Substitutions in an antibody Fv modelled against a gammaproteobacterial transcription factor

A serine in a short loop between two helices was the most distinctive residue of the binding site, which otherwise consisted largely of helical surface rich in acidic side chains. The target was a putative transcription factor from Gammaproteobacteria, or possibly one domain of it. All structures and binding outcomes described here were computed, and none was measured.

Target sequence: MVEPEQIKKAFGEVLREERLKAGLSQERLALQCGIDRTFVSMLERGLRQPSLVTLFVVSKELSLSPSELLDQVLADLVNRKALPP

Starting Fv: VH: EVQLQESGPSLVKPSQTLSLTCSVTGDSISVGRRSWIRKFPGNKLEYMGYINNFGITSYHPSLKSRISITRDTSKNQHYLQLSSVTTEDTATYYCANIKQGYWGEGTLVTVSA VL: DIVLTQSPATLSVTPGDSVSLSCRASQSVRNKLHWYQQKSHESPRLLIKYTFLLASGIPSRFSGSGSGTDFTLSINSVETEDFGMYFCQQSKGATVTFGGGTKLEIK

Structure prediction before any mutation:
């Protein structure tokens, strides 16, 4: 069973990586998503969990499908040995 | 079912512009990145560039001066133009959504006098 | 650009053999390494995403492993439909790049 803390950390790392690849600051991403910059910061640090709605909005603004973003989270969890391959 | 299909001339003369169309069915090109990749004789693959869902493009640095990727969302098509071609541009050209693993069938373009 | 070096260039095997194909990156791509199969006269077919994840519809005899700069595609008990070209592709860098390929052919 995957611990919630590991999921939050995996999501946060993936979010940060994709945001930087898109050339966006945390503030710019937050503005585009209609969420608080502090919330983006907390998500990236693994201190908060995203809602399903947040997942859809964030992936859209990063030019990704929600399934693509989740694939990266799953792969990161395998890398952390939180999931088997 | 998602299908991508390349179309355009199979023979282009040196110094001309290579123009290809990718027609997409079963998916909207307004979502995700739409890419062009080519395969040279000898099986070498080269990523040429993409256009994203905001209309922003990114090109391989070696092609940046000669390449243009555009789209028409109303026709659900995206396009490749490669100017000033030489025989070294002879390749099979693919359109793709690489992140989802969808590729067209590919079209061979030969550059020959 | 991140260079991907695949080895061997050609691998000759008998159906039923188990094989491993190598992809080595010039710098770390973390887990952003993907594998494609391309048979003659076909488009590339995604096999493995993000080092480990089996793409939809791909048989479980295919698997991926590795991290950073060293990656392996494994085929357990090669079947006749598996012969063809195999490419690795990285998505970590600013520019997507592909390996030179490994040809899997019948002995």
């Amino acid at each position: 069973m995957v611990e919630p803390e590991q999921i939050k950390k995996a999501f946060g790392e993936v979010l940060r990586e994709e945001r930087l690849k898109a050339g966006l600051s945390q503030e710019r991403l937050a503005l585009q998503c209609g969420i608080d910059r502090t919330f983006v910061s907390m998500l990236e640090r693994g201190l908060r969990q995203p809602s399903l709605v947040t997942l859809f909005v964030v992936s859209k603004e990063l030019s990704l499908s929600p399934s693509e973003l989740l694939d990266q989270v799953l792969a990161d969890l395998v890398n952390r040995k939180a999931l088997p391959p | 079912e998602v299908q991508l299909q390349e179309s355009g001339p199979s023979l282009v003369k040196p110094s001309q512009t290579l123009s290809l169309t990718c027609s997409v069915t079963g998916d909207s090109i307004s979502v995700g990145r739409r890419s062009w990749i080519r395969k040279f004789p000898g099986n070498k693959l080269e990523y040429m560039g993409y256009i994203n869902n905001f209309g922003i493009t990114s090109y391989h640095p070696s092609l940046k001066s000669r390449i243009s990727i555009t789209r028409d969302t109303s026709k659900n098509q995206h396009y490749l133009q490669l100017s000033s071609v030489t025989t070294e541009d002879t390749a099979t050209y693919y359109c793709a959504n690489i992140k989802q693993g969808y590729w067209g069938e590919g079209t061979l373009v030969t550059v020959s006098a | 650009d991140i260079v991907l070096t695949q080895s061997p260039a050609t691998l000759s095997v008998t159906p039923g053999d188990s094989v491993s194909l190598s992809c080595r990156a010039s710098q770390s791509v973390r887990n952003k390494l993907h594998w494609y199969q391309q048979k003659s006269h076909e488009s590339p077919r995604l096999l493995i995403k993000y080092t480990f994840l089996l793409a939809s519809g791909i048989p479980s005899r295919f698997s991926g492993s590795g991290s950073g700069t060293d990656f392996t595609l494994s085929i357990n008990s090669v079947e006749t439909e598996d012969f063809g070209m195999y490419f690795c592709q990285q998505s970590k860098g600013a520019t997507v790049t592909f390996g030179g390929g490994t040809k899997l052919e019948i002995k």

Residues are numbered sequentially along each chain, not by an antibody scheme. Initially, VH lay against target Lys60 to Ser65, including the loop serine, Ser63, while VL faced target Glu17, Lys21 and the helix from Asp71 to Val78. Each mutant was built on and compared with the template, the best design up to that point.

1. VL L53F replaced a CDR-L2 leucine that rested against target Asp71 and Leu74. Predicted binding was essentially unchanged, and the starting design remained the template. The phenylalanine lay on target Leu74, Ala75 and Val78, and VL Asn31 came against target Ala75. The larger hydrophobic side chain apparently traded one patch of helix for another.

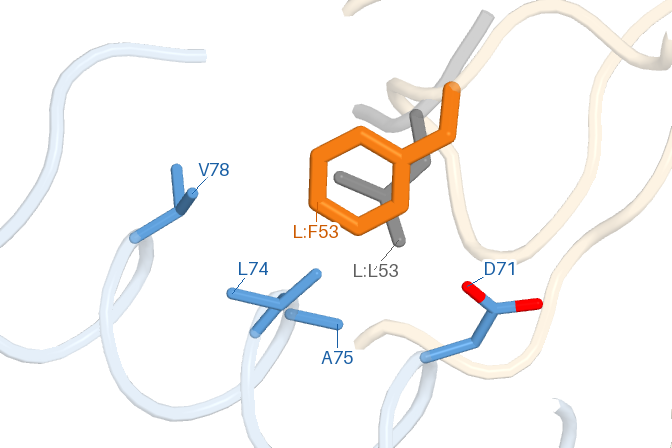
VL L53F beside target Asp71, Leu74, Ala75 and Val78, with the old side chain in gray, the new in orange and target residues in blue. Each close-up shows one of several predicted models, with close polar atoms joined by dashes; some don't hold up in repeat predictions, and the text doesn't count them.

2. VH R33H exchanged a CDR-H1 arginine that only grazed target Ser63. Predicted affinity increased, and this mutant became the template. The histidine made equally little contact, and VH Asn53 lost a hydrogen bond to the serine, so the contacts did not explain the gain. A compact side chain may simply have fitted better beside the target loop.

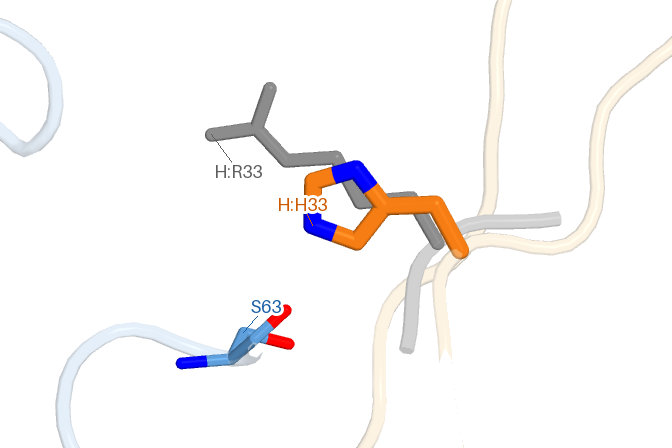
VH R33H near target Ser63.

3. VH H33Y put a larger ring in place of that histidine, which lightly touched target Ser63. The mutant was predicted to bind more weakly and was discarded. The tyrosine pressed on the serine, but VH Lys99 left target Glu68 and VH Gln100 lost its hydrogen bond to target Ser65. Since histidine is smaller than both tyrosine and arginine, space here may have been limited.

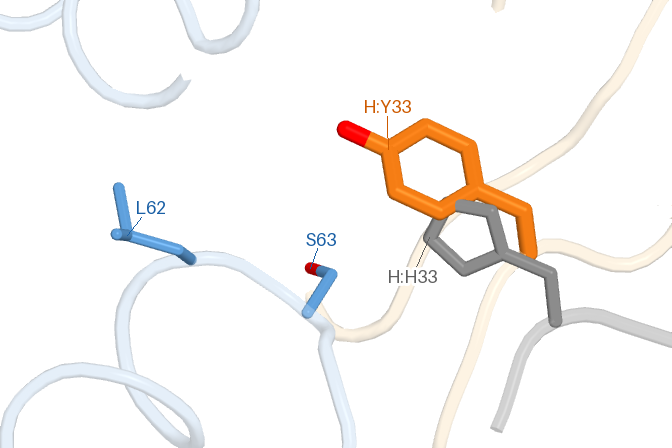
VH H33Y with target Leu62 and Ser63.

4. VL K92E reversed the charge of a CDR-L3 lysine in marginal contact with target Lys21. The substitution was predicted to impair binding and was not kept. The glutamate sat close to target Glu17, while VL Lys32 now lay near target Lys21. Repulsion between like charges was the probable cause.

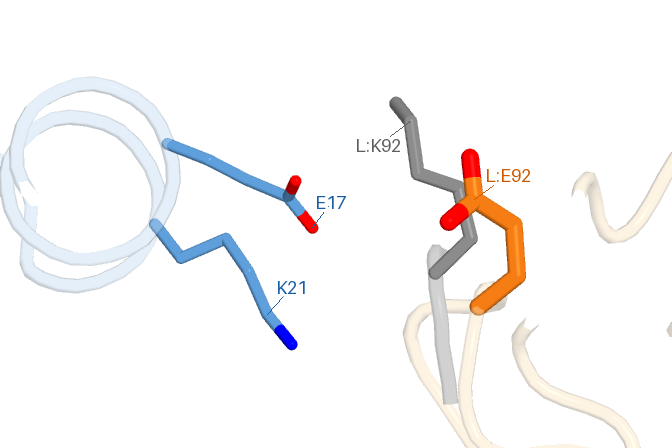
VL K92E with target Glu17 and Lys21.

5. VL R30M/F52M/K92L altered an arginine that formed salt bridges with target Glu13 and Glu17, a phenylalanine resting on target Val78 and Asn79, and the lysine near target Lys21. Predicted binding was much weaker, so the template stood. VL Met30 scarcely reached target Glu17, VL Met52 lay on target Val78 and Pro85, and VL Leu92 found no stable partner. Removing positive charge from an acidic surface was a plausible cause, although no substitution could be singled out.

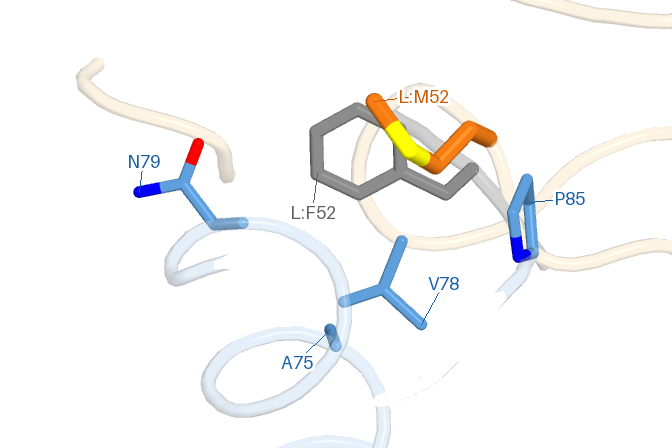
VL F52M with target Ala75, Val78, Asn79 and Pro85.

6. VH N53Y replaced a CDR-H2 asparagine that lay against target Ser63 and hydrogen-bonded to it through the VH backbone. Predicted affinity decreased, and the asparagine was retained. The tyrosine preserved both interactions and also leaned on target Lys60, so no lost contact accounted for the result. A small amide may have suited the polar end of this helix better than a bulky ring.

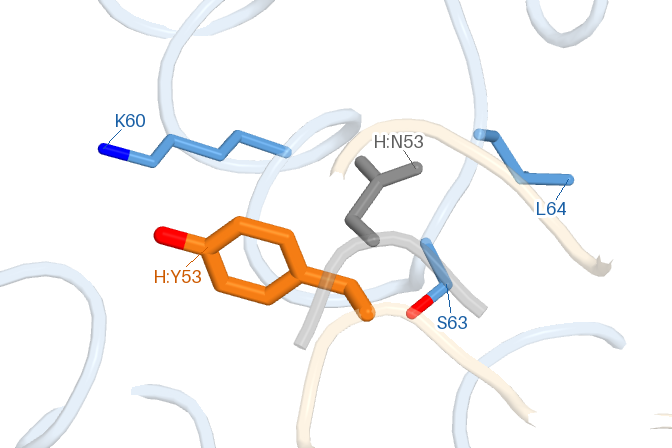
VH N53Y with target Lys60, Ser63 and Leu64.

7. VH F54W was combined with VL R30H/Y50S. VH Phe54 had rested on target Glu61, and VL Arg30 had paired with target Glu13 and Glu17. VL Tyr50 had covered target Asp71, Gln72 and Ala75, with hydrogen bonds to target Glu68 and Gln72. The mutant was predicted to bind far worse and was dropped. The complex could not be modelled reliably, leaving the new contacts unknown. Giving up a charged anchor and a broad aromatic contact together may have been too costly, but the tryptophan could also have contributed.

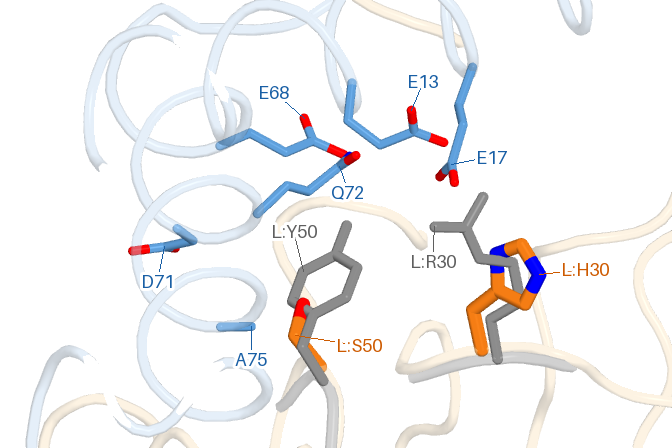
VL Y50S/R30H with target Glu13, Glu17, Glu68, Asp71, Gln72 and Ala75.

8. VH K99Y changed a CDR-H3 lysine that, in the template, lay across target Leu64 and Glu68. This mutant was predicted to bind more tightly and became the new template. The tyrosine kept those contacts and added a hydrogen bond to target Lys21. Elsewhere, VH His33 settled against target Ser63, and VL Asn31 hydrogen-bonded to target Asn79. Tyrosine probably suited this mixed surface, offering a ring to the leucine and a neutral hydroxyl to the target lysine.

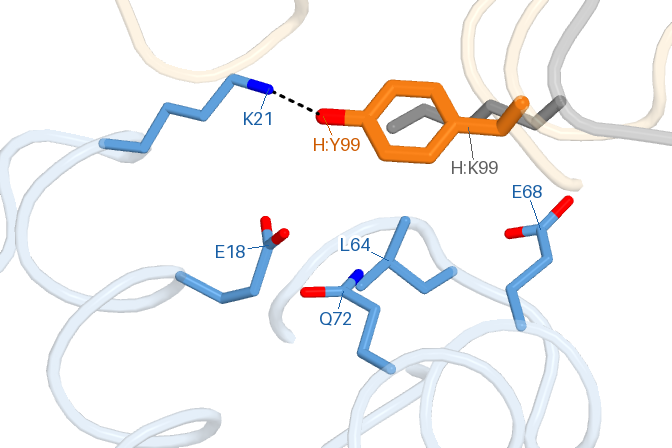
VH K99Y with target Glu18, Lys21, Leu64, Glu68 and Gln72.

9. VL F52P replaced the CDR-L2 phenylalanine, which now covered target Ala75, Val78 and Asn79. Predicted binding was weaker, and the template was unchanged. The proline reached only target Val78. VL Asn31 lost its bond to target Asn79, and VL Tyr50 and Leu53 withdrew from target Asp71, although VL Lys49 gained a salt bridge with target Glu68. The small, constrained residue probably covered less of the helix and disturbed its neighbours.

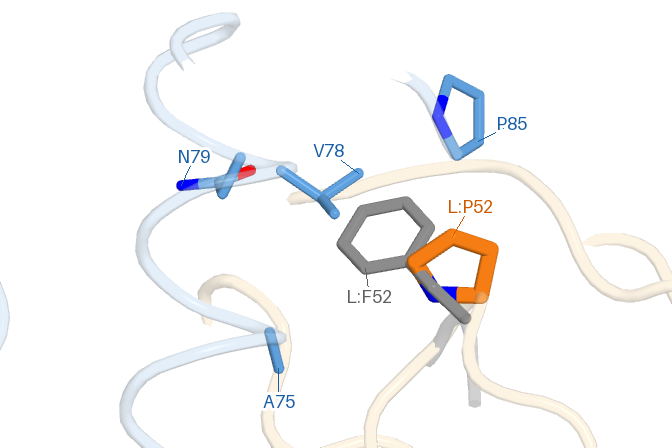
VL F52P with target Ala75, Val78, Asn79 and Pro85.

10. VH G32K added a long, charged side chain to a CDR-H1 glycine that just brushed target Ser63. Predicted affinity decreased sharply, and the glycine stayed. The lysine lay on target Ser63 and Leu64, and VH Asn52 also met the serine. VH Asn53, however, lost its contact with target Ser63 and its hydrogen bonds to that residue and the backbone of target Lys60. The added bulk appeared to have displaced it.

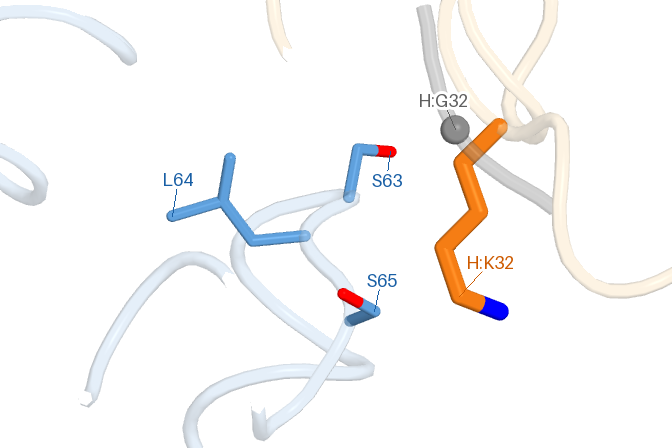
VH G32K with target Ser63, Leu64 and Ser65.

11. VL F52D introduced an acid in place of the ring lying on target Ala75, Val78 and Asn79. It was predicted to impair binding severely and was rejected. No dependable binding geometry emerged. Aspartate would supply little nonpolar surface and place a charge against a largely hydrophobic patch, which may explain why it fared even more poorly than proline.

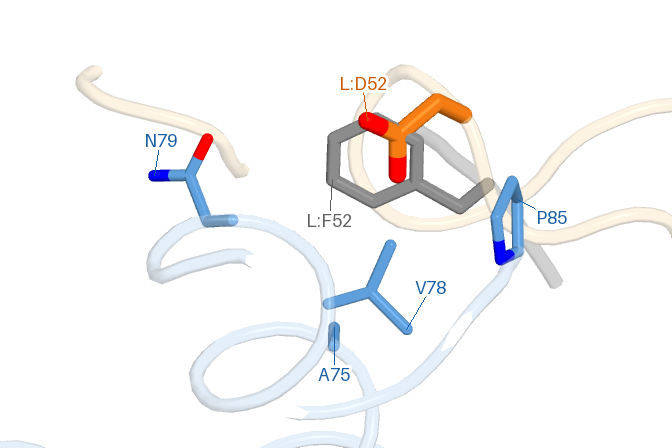
VL F52D with target Ala75, Val78, Asn79 and Pro85.

12. VH I56V shortened a CDR-H2 isoleucine that had no consistent contact with the target. Predicted affinity stayed about the same, as did the choice of template. The valine also remained clear of the target, so the missing methyl group presumably mattered little.

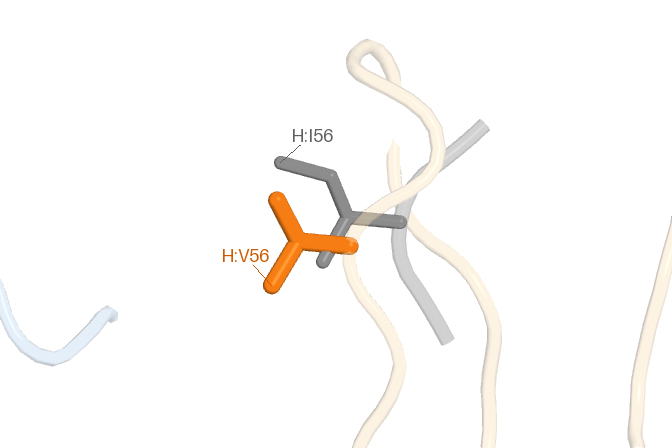
VH I56V, with no target residue close enough to be drawn.

13. VH I29L/G32K/I56V changed two isoleucines lacking stable target contacts, together with the glycine beside target Ser63. The mutant was predicted to bind much more weakly and was set aside. VH Leu29 stayed off the target, VH Val56 grazed target Ala22, and VH Lys32 again lay on target Ser63 and Leu64. VH His33 lost its hold on the serine, and VH Asn53 its bond to the backbone of target Lys60. Given its effect alone, G32K was probably responsible.

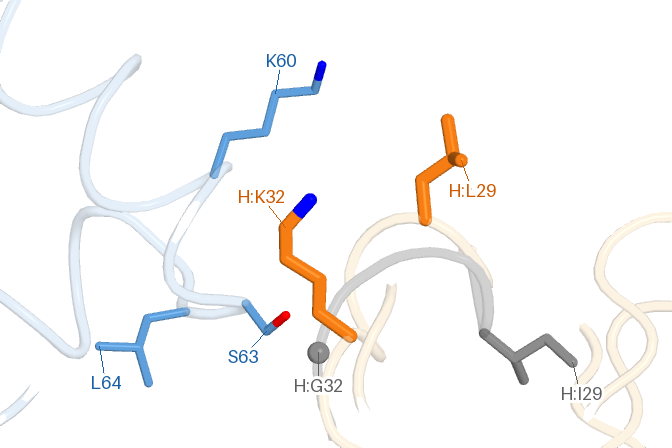
VH G32K/I29L with target Lys60, Ser63 and Leu64.

14. VH G32V placed a short, branched side chain on the same glycine, at the edge of target Ser63. This mutant was predicted to bind worse and was not carried forward. The valine contacted target Ser63 and Leu64. VH Asn53 gained a hydrogen bond to the serine, but VH His33 lost its bond to the serine's backbone. That an uncharged residue also carried a penalty, though a smaller one than lysine, suggested crowding.

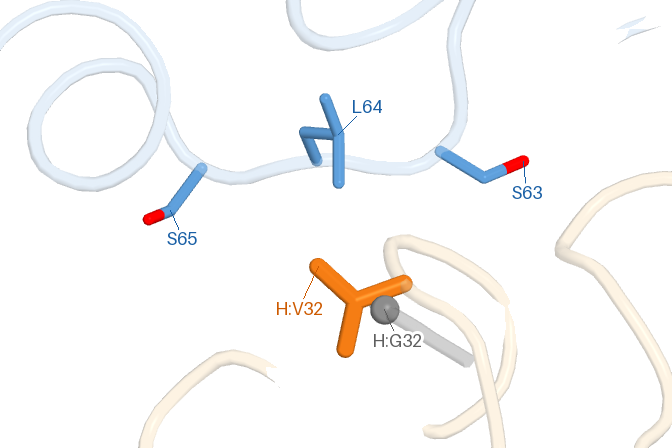
VH G32V with target Ser63, Leu64 and Ser65.

15. VH I56V was joined with VL V29I/T95I, all at positions without steady target contact. The combination was predicted to improve binding and was adopted as the template. None of the new residues engaged the target consistently, so the contacts offered no explanation. Because I56V alone had been neutral, the VL substitutions or the combination may have helped indirectly, perhaps by supporting CDR-L1 and CDR-L3.

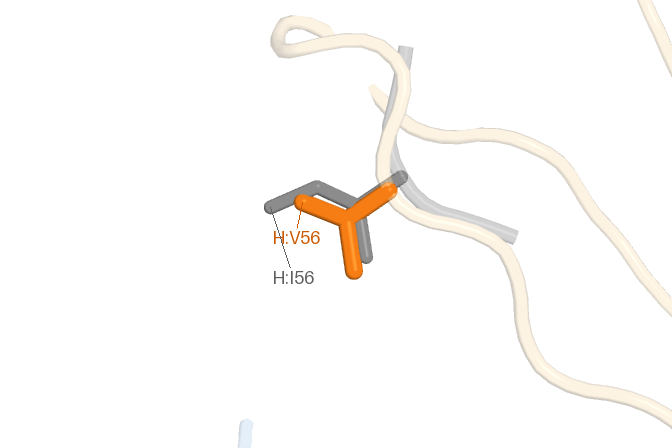
VH I56V, with no target residue near enough to appear.

16. VH S30A removed the hydroxyl from a CDR-H1 serine that had no lasting partner on the target. Predicted binding was comparable to that of the template, which was retained. The alanine likewise made no stable contact, consistent with a position outside the interface.

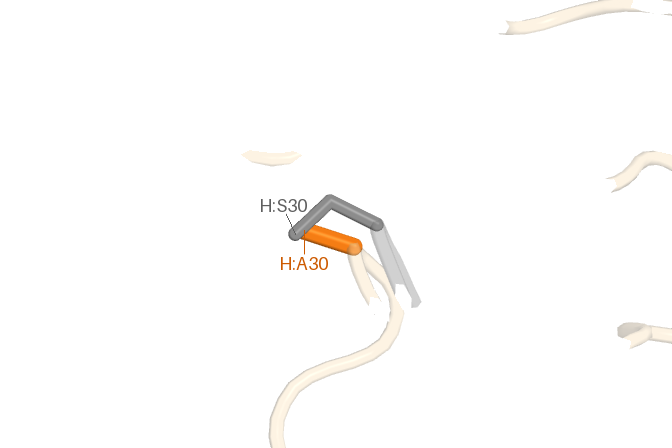
VH S30A, with no target residue within drawing range.

17. VH I29L/G32K was paired with VL L53M. The isoleucine had stood clear of the target, the glycine had skimmed target Ser63, and the leucine had rested on target Asp71. Predicted affinity decreased markedly, and the mutant was discarded. VL Met53 extended over target Asp71, Leu74 and Ala75, while VH Leu29 remained out of contact. VH Lys32 lay on target Ser63 and Leu64, and VH His33 and Asn53 both lost contacts around the loop. The lysine was again the likely cause, and the methionine's own effect could not be judged.

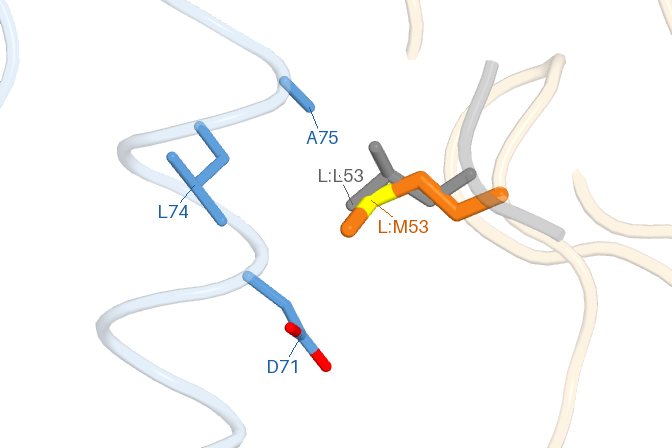
VL L53M with target Asp71, Leu74 and Ala75.

18. VH G32K was made alone on the current template, where the glycine still touched target Ser63 only lightly. Predicted binding was far weaker, and the substitution was not retained. The lysine lay against target Ser63 and Leu64, and VH Asn53 lost its interactions with target Lys60 and Ser63. The substitutions adopted in mutant 15 had evidently made no room for it.

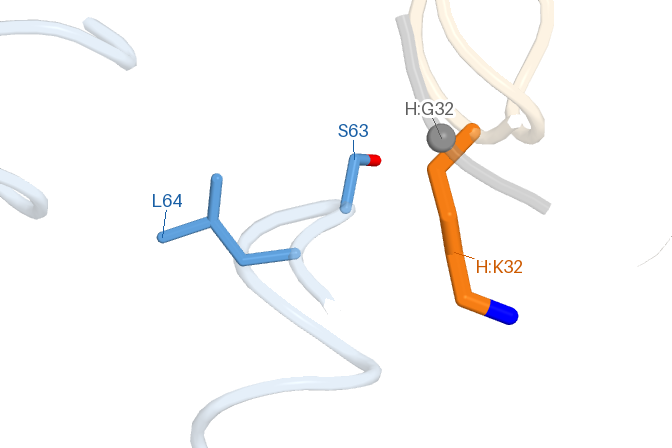
VH G32K with target Ser63 and Leu64.

The best design overall was mutant 15, carrying VH R33H/I56V/K99Y and VL V29I/T95I. It was predicted to bind far more tightly than the starting Fv, and its interface was modelled with confidence.

Final Fv: VH: EVQLQESGPSLVKPSQTLSLTCSVTGDSISVGHRSWIRKFPGNKLEYMGYINNFGVTSYHPSLKSRISITRDTSKNQHYLQLSSVTTEDTATYYCANIYQGYWGEGTLVTVSA VL: DIVLTQSPATLSVTPGDSVSLSCRASQSIRNKLHWYQQKSHESPRLLIKYTFLLASGIPSRFSGSGSGTDFTLSINSVETEDFGMYFCQQSKGAIVTFGGGTKLEIK

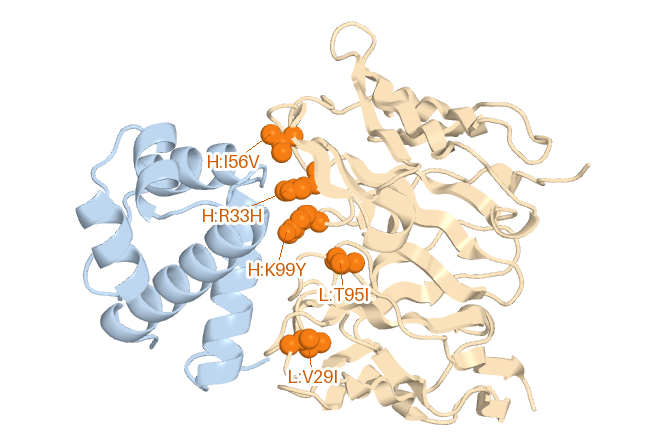
The final complex, with the target in pale blue, the Fv in pale orange and side chains that differ from the start as orange spheres.

Around target Ser63, the predictions favored glycine at VH 32 and compact polar residues beside it: VH His33 and Asn53 hydrogen-bonded to the backbone of target Ser63 and Lys60, respectively. VH Phe54 covered target Glu61. At VH 99, tyrosine was preferred to lysine, lying across target Leu64 and Glu68 while bonding to target Lys21.

On the VL side, the favored design met acidic residues with basic ones. VL Arg30 paired with target Glu13, Glu17 and Asp76, VL Lys32 and Lys92 with target Glu17, and VL Lys49 with target Asp71, although only Lys92 was varied alone. The target helix from Asp71 to Asn79 was covered by VL Tyr50, Phe52 and Leu53, with hydrogen bonds from VL Asn31. VL 52 appeared to need a large hydrophobic side chain, whereas VL 53 accepted leucine or phenylalanine. The predictions argued against lysine or valine at VH 32, tyrosine at VH 33 or 53, an acid facing target Glu17, and proline or aspartate over target Val78, even where the new side chain itself made additional contact.